# Mutational analysis of a nanobody designed against a Bosea Rap1a domain protein

The target is a Rap1a immunity protein domain-containing protein from Bosea sp. 124, and the binder is a nanobody (VHH).

Target sequence: MSVFRANTIALYLPLYFLGALVIANDVSAQTLTAGVVMEKMEAGDRYTYVAGIVEGLAHARFVKDNKDTQGRACIYTWFYDDKATLPKIYAAFEKYPGTLPGAVVGALAATKCGV

Starting nanobody: QVQLVESGGGLVQAGGSLRLSCAVSGRITSRDSLGWFRQAPGKEREFVATIIGGTGPELYADSVKGRFTISRDTAKNMVFLQMNSLKIEDTALYYCAVGPFYYGPGYRSESRYSYWGQGTQVTVSS

Computed backbone of the complex, before any changes:
């Protein structure tokens, strides 16, 4: 009676190992930090990602300011019209690679345009 | 409305160079992308190069990296494509295009571009 139960366990091991071998790349689920943005994104994707953050910050500022446009316009001018801004953002991502990209961009925007 | 007029196409030998120009009339913003696409006979139109806005990066298709350079003269509202080390497979009708910036992937897609020129022919001979 007990010998047949031991053989049942051996028959499941091959199927279990086949299922386990499918999960090789779970490491890709890491937090999207400033360092990951610099390492893993190509230049076009990185720019569009950062621009999305900036648009969110600009809209949040507009709402916070009770639909006054001055702070929002400062953020837009800072990001879209100043060629020094993008290299500064990327340098900050390199310097603080463990931080969230939104926190870095938000801090730089606040330095230029207040809160 | 935005209107685009390409010029500078022609016949050139392989290994040669050519400079395309695009005159942009009408109002565009610093968020708009300015790009070049090309269409070889019997093929779909493909991305060549783009400048995202006034301060965004210059981006290239892998097939042209290191050989082609996109540039812009914002004062004259012009876009240029300097094409060096030309190959027979660069033979195509070249289009200038303008489109609004969208967040996320797709800046290489022609569907992102709203205004197009008529194109200028580039023919590379052996």

The site on the target spans two stretches. One includes the loop residue Glu42 and the helical residues Ala43, Gly44, Tyr47, Thr48, Ala51, Gly52 and Glu55. The other includes helical Tyr76, Thr77, Phe79, Tyr80, Asp81 and Leu86, with Asp82 and Lys83 in a loop. Numbering runs sequentially along each chain and follows no antibody scheme.

All structures here are computed, so every effect on binding is a prediction rather than a measurement. Each mutant is made from and compared with the working design, the best one so far. Initially this is the starting nanobody, which cannot be placed reliably on the target.

## 1. R31Q+T55D

The binder's Arg31 in CDR1 becomes glutamine, and Thr55 in CDR2 becomes aspartate. Neither original residue has assignable contacts. The pair is predicted to impair binding and is dropped. The mutant also lacks a dependable pose, so contacts offer no explanation, although both mutations make the nanobody's charge more negative.

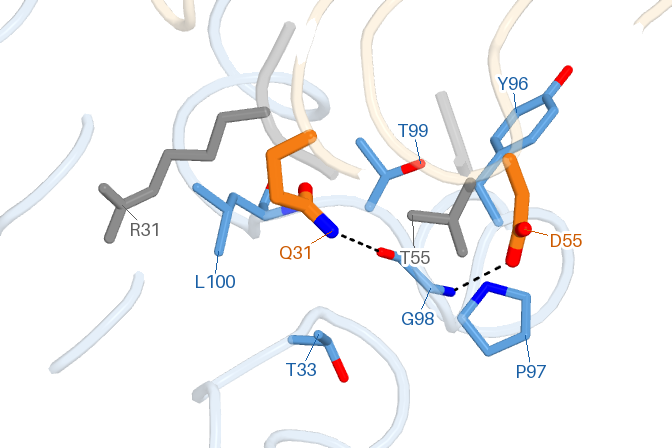
R31Q+T55D near target Thr33 and Tyr96 to Leu100, with the earlier binder overlaid on the mutant's pose, old side chains in gray, new ones in orange and target residues in blue. The close-ups each come from a single predicted structure, whose polar contacts are dashed; the discussion ignores those that don't recur across predictions.

## 2. R31P

Binder Arg31, still without a defined partner, becomes proline. This mutation is predicted to impair binding and is not kept. The placement remains uncertain. Proline removes a positive charge and restricts the backbone, and either could be responsible.

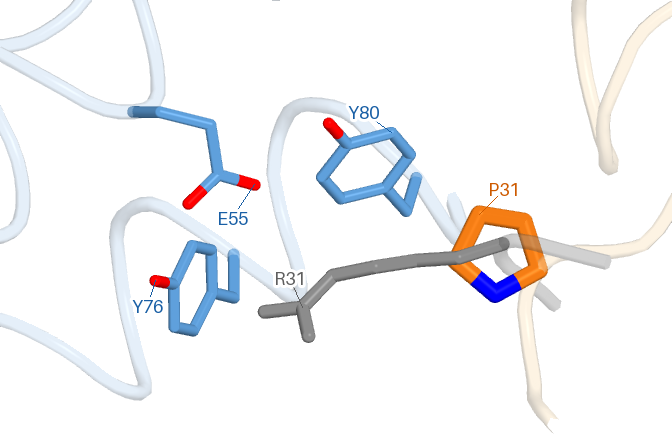
R31P with target Glu55, Tyr76 and Tyr80.

## 3. Y103L+G104D

In CDR3, leucine replaces Tyr103 and aspartate replaces Gly104, two residues whose starting contacts are unknown. Predicted binding is about the same, and the working design stands. Leu103 rests against target Ala51 and Glu55, while Asp104 grazes target Thr48. A hydrophobic side chain can apparently reach this helix, but the pair brings no net advantage.

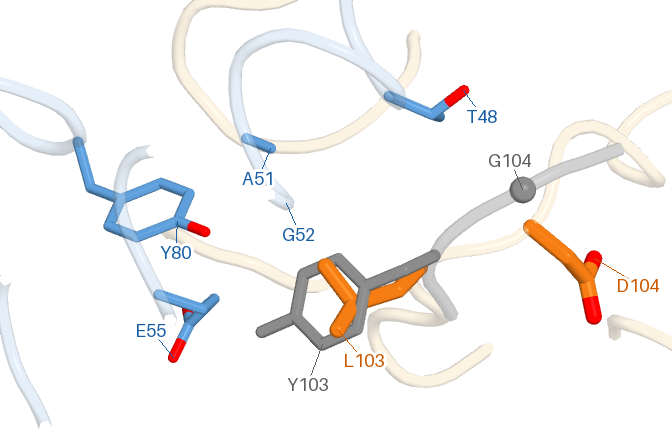
Y103L+G104D with target Thr48, Ala51, Gly52, Glu55 and Tyr80.

## 4. G54S+Y102S

Serine replaces both Gly54 in CDR2 and Tyr102 in CDR3, neither of which has established contacts. The mutations leave predicted binding essentially unchanged and are set aside. Ser54 hydrogen-bonds to the backbone of target Tyr80, and its own backbone bonds to target Lys83. Binder Ser102 only brushes target Thr48. The new bonds may do little more than replace bonds to water, or the two mutations may offset each other.

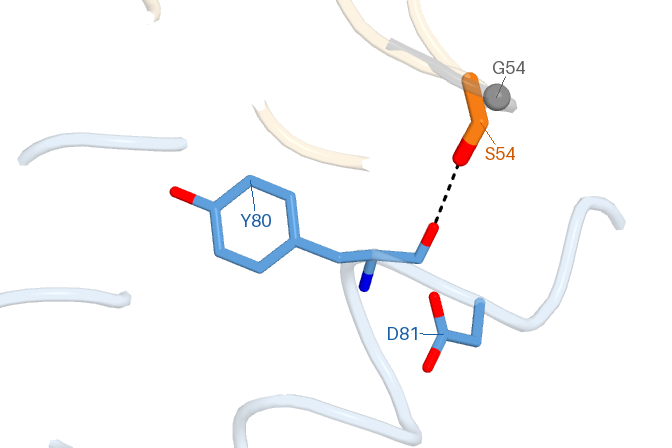
G54S beside target Tyr80 and Asp81.

## 5. Y103F

Binder Tyr103, whose partners in the working design are undefined, becomes phenylalanine, keeping the ring and losing the hydroxyl. No appreciable change in binding is predicted, so tyrosine stays. With neither design reliably placed, the comparison says little about what the hydroxyl does at an interface.

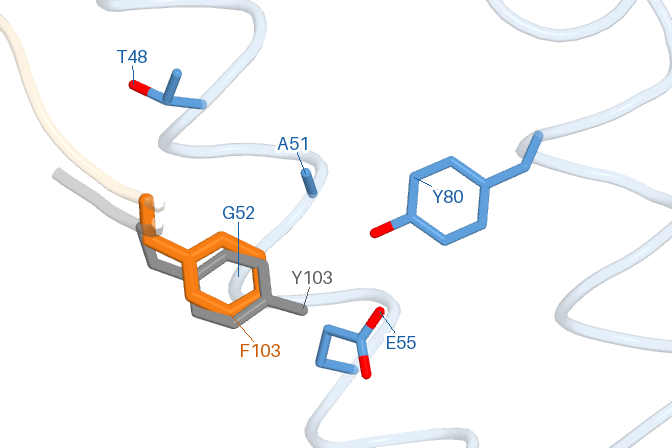
Y103F with target Thr48, Ala51, Gly52, Glu55 and Tyr80.

## 6. G54K

Gly54 in CDR2, which has no side chain and no known contacts, becomes lysine. The mutation is predicted to improve binding, and this mutant becomes the working design.

The nanobody now has a credible pose, in which Lys54 lightly touches target Tyr80, Asp81 and Lys83. A positive charge plausibly suits the neighborhood of target Asp81 and Asp82. Simply replacing glycine may be insufficient, since serine gives no gain in mutant 4, though a second mutation clouds that comparison.

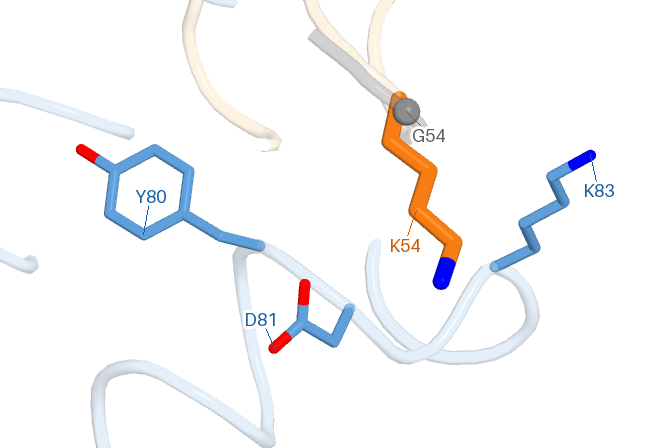
G54K beside target Tyr80, Asp81 and Lys83.

## 7. G99R+Y102R

Arginine enters CDR3 at Gly99, which has no persistent target contact, and at Tyr102, which skims target Thr48. Together the mutations are predicted to improve binding greatly, and both are carried forward with G54K.

Neither arginine holds a contact with the target, but the interface rearranges elsewhere. Binder Arg31 switches its salt bridge from target Glu55 to Asp81, and binder Lys54 now packs against that aspartate and hydrogen-bonds to its backbone. Target Tyr47 loses a hydrogen bond from binder Thr55 and packing from binder Phe101. The arginines may reshape CDR3 or add long-range attraction to an acidic site. Their individual contributions cannot be separated.

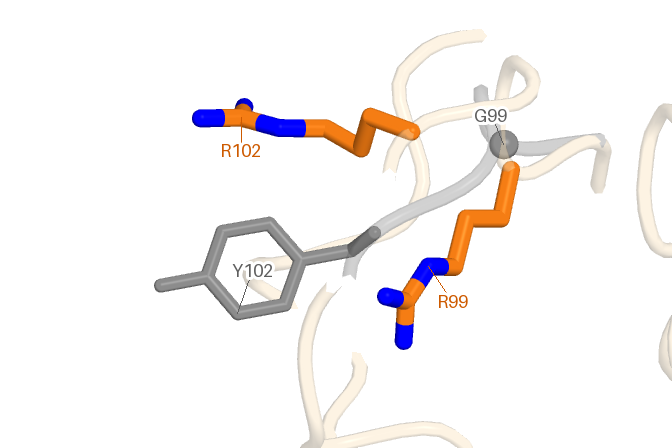
G99R+Y102R, with the earlier binder overlaid on the mutant's pose and no target residue near enough to draw.

## 8. S30I+Y103G

Ser30 in CDR1, which has no lasting contact, becomes isoleucine. Binder Tyr103, now lying across target Thr48, Ala51, Gly52 and Glu55, becomes glycine. The combination is predicted to impair binding and is discarded.

Gly103 no longer engages the target, and Ile30 makes only glancing contact with target Asp81. Loss of the ring is the likelier cause, because the target's small alanine and glycine leave a shallow helical surface that a large side chain can cover. A contribution from S30I is not excluded.

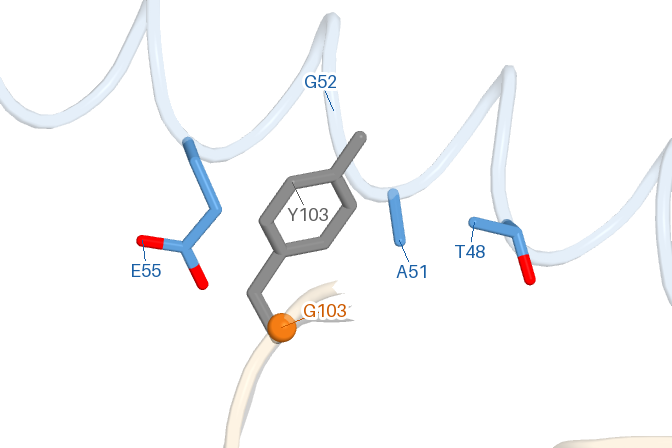
Y103G with target Thr48, Ala51, Gly52 and Glu55.

## 9. R31F+P105E

Binder Arg31, which leans on target Tyr80 and forms a salt bridge with Asp81, becomes phenylalanine. Pro105 in CDR3, which sits against target Thr48, becomes glutamate. These mutations are predicted to impair binding severely, and the working design is retained.

The mutant has no trustworthy pose. Phenylalanine cannot form a salt bridge, and glutamate brings negative charge toward an already acidic site, so both could contribute.

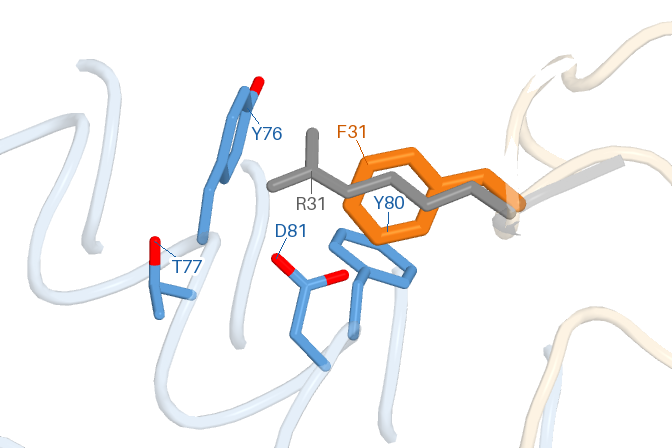
R31F overlaid on the working design's pose, with target Tyr76, Thr77, Tyr80 and Asp81.

## 10. T55S+P57V

In CDR2, Thr55 becomes serine and Pro57 becomes valine. The threonine hydrogen-bonds to the backbone of target Phe79 and Tyr80 and nestles against Tyr80 through Lys83, while the proline contacts target Ala43 and Tyr47. The pair is predicted to impair binding strongly and is rejected.

The pose shifts, leaving Ser55 with a backbone-to-backbone hydrogen bond to target Tyr80 and Val57 against target Leu86. Binder Arg31 trades its packing on target Tyr80 for contacts with Tyr76 and Thr77, and binder Lys54 loses its bond to the target Asp81 backbone. Threonine's methyl group and proline's rigid ring may both help seat CDR2.

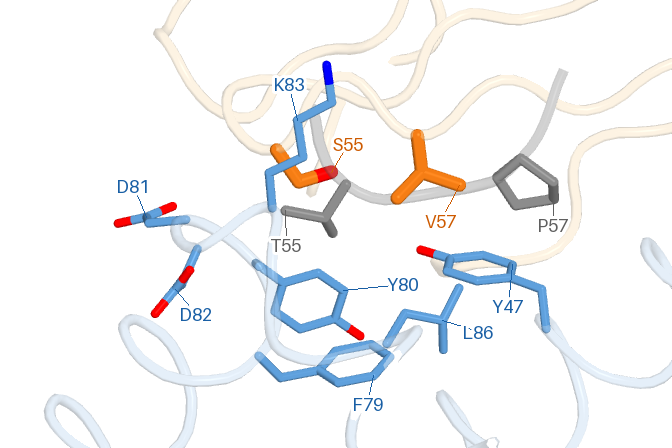
T55S+P57V with target Tyr47, Phe79 to Lys83, and Leu86.

## 11. R31I+F101L

Binder Arg31 becomes isoleucine, and Phe101 in CDR3 becomes leucine. Both original residues pack against target Tyr80, and the arginine also pairs with target Asp81. The change is predicted to impair binding by a wide margin and is not adopted.

No reliable placement emerges. The mutant probably suffers from losing the salt bridge, the aromatic contact with target Tyr80, or both.

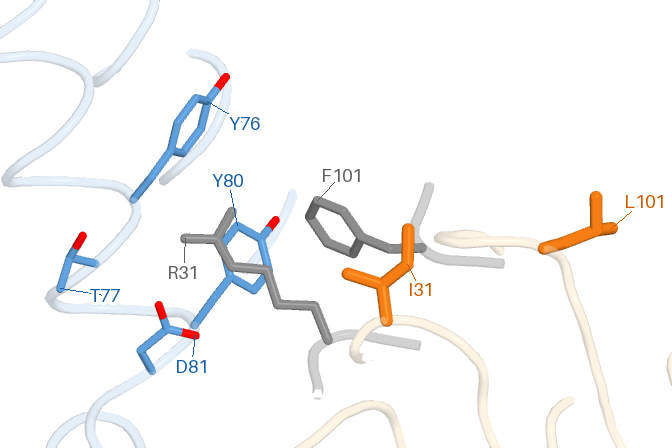
R31I+F101L with target Tyr76, Thr77, Tyr80 and Asp81.

## 12. T55W+R108H

Tryptophan replaces binder Thr55, which fits against target Phe79 through Lys83. Histidine replaces Arg108 in CDR3, which just reaches target Glu42. Neither is kept, as together they are predicted to impair binding sharply.

The mutant's pose is too uncertain for contacts to be assigned. Tryptophan lacks threonine's hydroxyl and is probably too bulky for its place against the target backbone. Histidine, shorter than arginine and mostly neutral, may also weaken attraction to target Glu42.

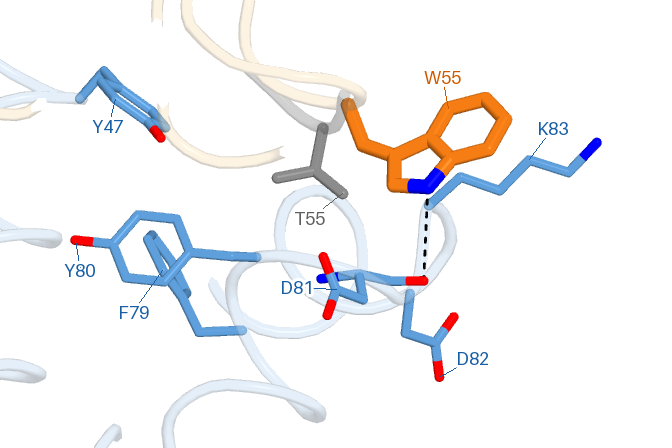
T55W with target Tyr47 and Phe79 to Lys83.

## 13. Y107S

Tyr107 in CDR3, which packs against target Tyr47, becomes serine. On its own, this mutation is predicted to impair binding greatly, so tyrosine remains.

Ser107 makes no sustained contact. In addition, binder Thr55 loses its hydrogen bond to the target Tyr80 backbone, and binder Tyr103 comes away from target Thr48 and Ala51. The contact between the tyrosine rings appears to support the fit across both stretches of the site.

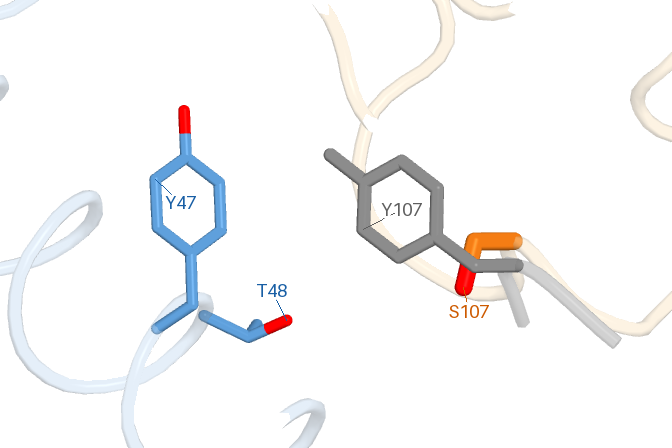
Y107S with target Tyr47 and Thr48.

## 14. L34M+P100K

Leu34 in CDR1 becomes methionine, and Pro100 in CDR3 becomes lysine. Neither original residue consistently touches the target. The pair is predicted to improve binding and joins the working design.

The new residues also lack stable target contacts, and binder Pro105 loses its packing against target Thr48, so contacts do not explain the gain. Added positive charge, a freer CDR3 backbone or altered packing within the nanobody are all possible, and neither mutation can be credited alone.

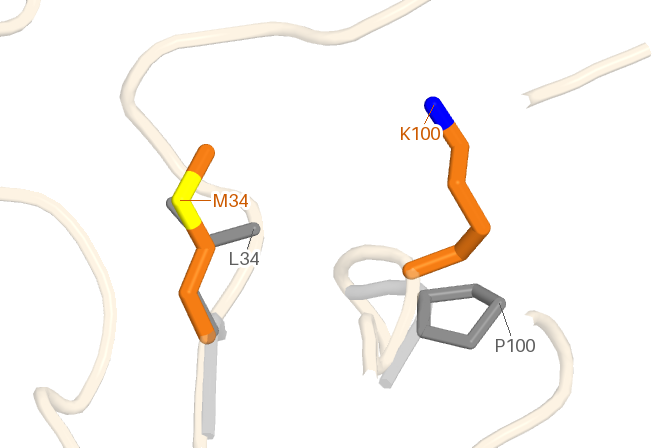
L34M+P100K, with no target residue near enough to draw.

## 15. Y103N

Asparagine replaces binder Tyr103, which covers target Thr48, Ala51, Gly52 and Glu55. The substitution is predicted to impair binding severely and is dropped.

Asn103 keeps no regular contact with the target. Binder Arg31 loses its salt bridge to target Asp81, and binder Thr55 its bond to the target Tyr80 backbone. New hydrogen bonds, from binder Ser30 to target Asp81 and from binder Tyr107 to target Thr48, do not compensate. Position 103 seems to need a sizable nonpolar surface. That fits the loss in the glycine mutant and the neutral leucine and phenylalanine mutants, although those two derive from the poorly placed starting design.

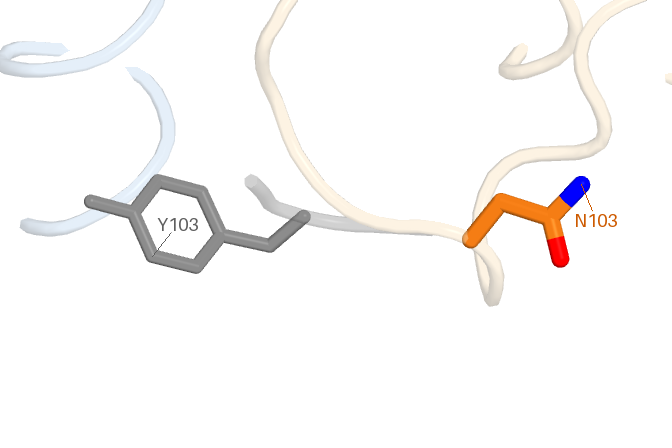
Y103N, with the earlier binder overlaid on the mutant's pose and no target residue near enough to draw.

## 16. L59F

Leu59 in CDR2, which rests on target Ala43 and Gly44, becomes phenylalanine. The larger residue is predicted to impair binding strongly, and leucine is retained.

Phe59 keeps both partners and also reaches target Tyr47, but the nanobody shifts. Binder Lys54 loses its hydrogen bond to the target Asp81 backbone and its packing against Asp81 and Lys83. The ring may be too large to sit here without moving the binder, so that a local gain in contact costs interactions across the site.

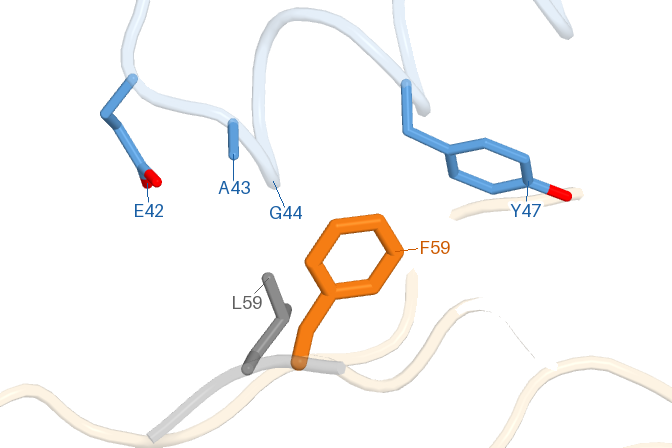
L59F with target Glu42, Ala43, Gly44 and Tyr47.

## 17. G104F

Gly104 in CDR3, in marginal contact with target Thr48, becomes phenylalanine. This mutation is predicted to impair binding greatly and is not carried forward.

Despite its size, Phe104 still only grazes target Thr48. The salt bridge of binder Arg31 moves from target Asp81 back to Glu55, and binder Thr55 loses its bond to the target Tyr80 backbone. Glycine may permit a loop shape that this pose depends on. The aspartate in mutant 3 is tolerated, but alongside another mutation and in a design with no settled pose to lose.

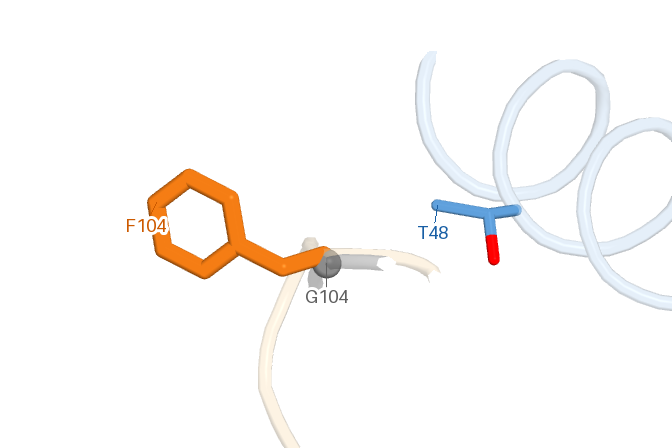
G104F near target Thr48, with the earlier binder overlaid on the mutant's pose.

## The resulting design and what the target favors

The best design is mutant 14, which carries L34M+G54K+G99R+P100K+Y102R. Together these mutations are predicted to improve binding greatly over the starting nanobody, and the interface is modeled with confidence.

Final nanobody: QVQLVESGGGLVQAGGSLRLSCAVSGRITSRDSMGWFRQAPGKEREFVATIIGKTGPELYADSVKGRFTISRDTAKNMVFLQMNSLKIEDTALYYCAVRKFRYGPGYRSESRYSYWGQGTQVTVSS

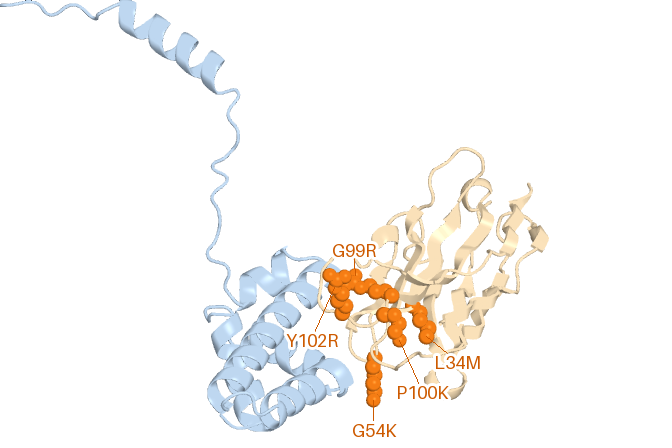
The final complex, with the target in pale blue, the binder in pale orange and side chains that differ from the start as orange spheres.

Around target Phe79 to Lys83, the predictions favor positive charge and a close polar fit. Binder Arg31 pairs with target Asp81 and, along with binder Phe101, packs against target Tyr80. Lysine at binder position 54 bonds to the target Asp81 backbone, and a compact threonine at 55 bonds to the backbone of target Phe79 and Tyr80.

Along the target helix from Ala43 to Glu55, they favor nonpolar surfaces of matching size. A large ring at binder position 103 covers the patch around target Ala51 and Gly52, while binder Ile52, Pro57 and Tyr107 meet target Tyr47. Leucine at binder position 59 fits over target Ala43 and Gly44, and binder Arg108 forms a salt bridge with the adjoining target Glu42.

Every retained step adds positive charge, mostly at CDR3 positions without direct contacts, although charge cannot be separated here from effects on loop shape. The predictions argue against replacing binder Arg31, putting small polar residues at 103 or 107, and adding a bulky ring at 59 or 104. On the evidence of paired mutations only, they also disfavor disturbing binder Thr55, Pro57 or Phe101, or placing an acidic residue at 105.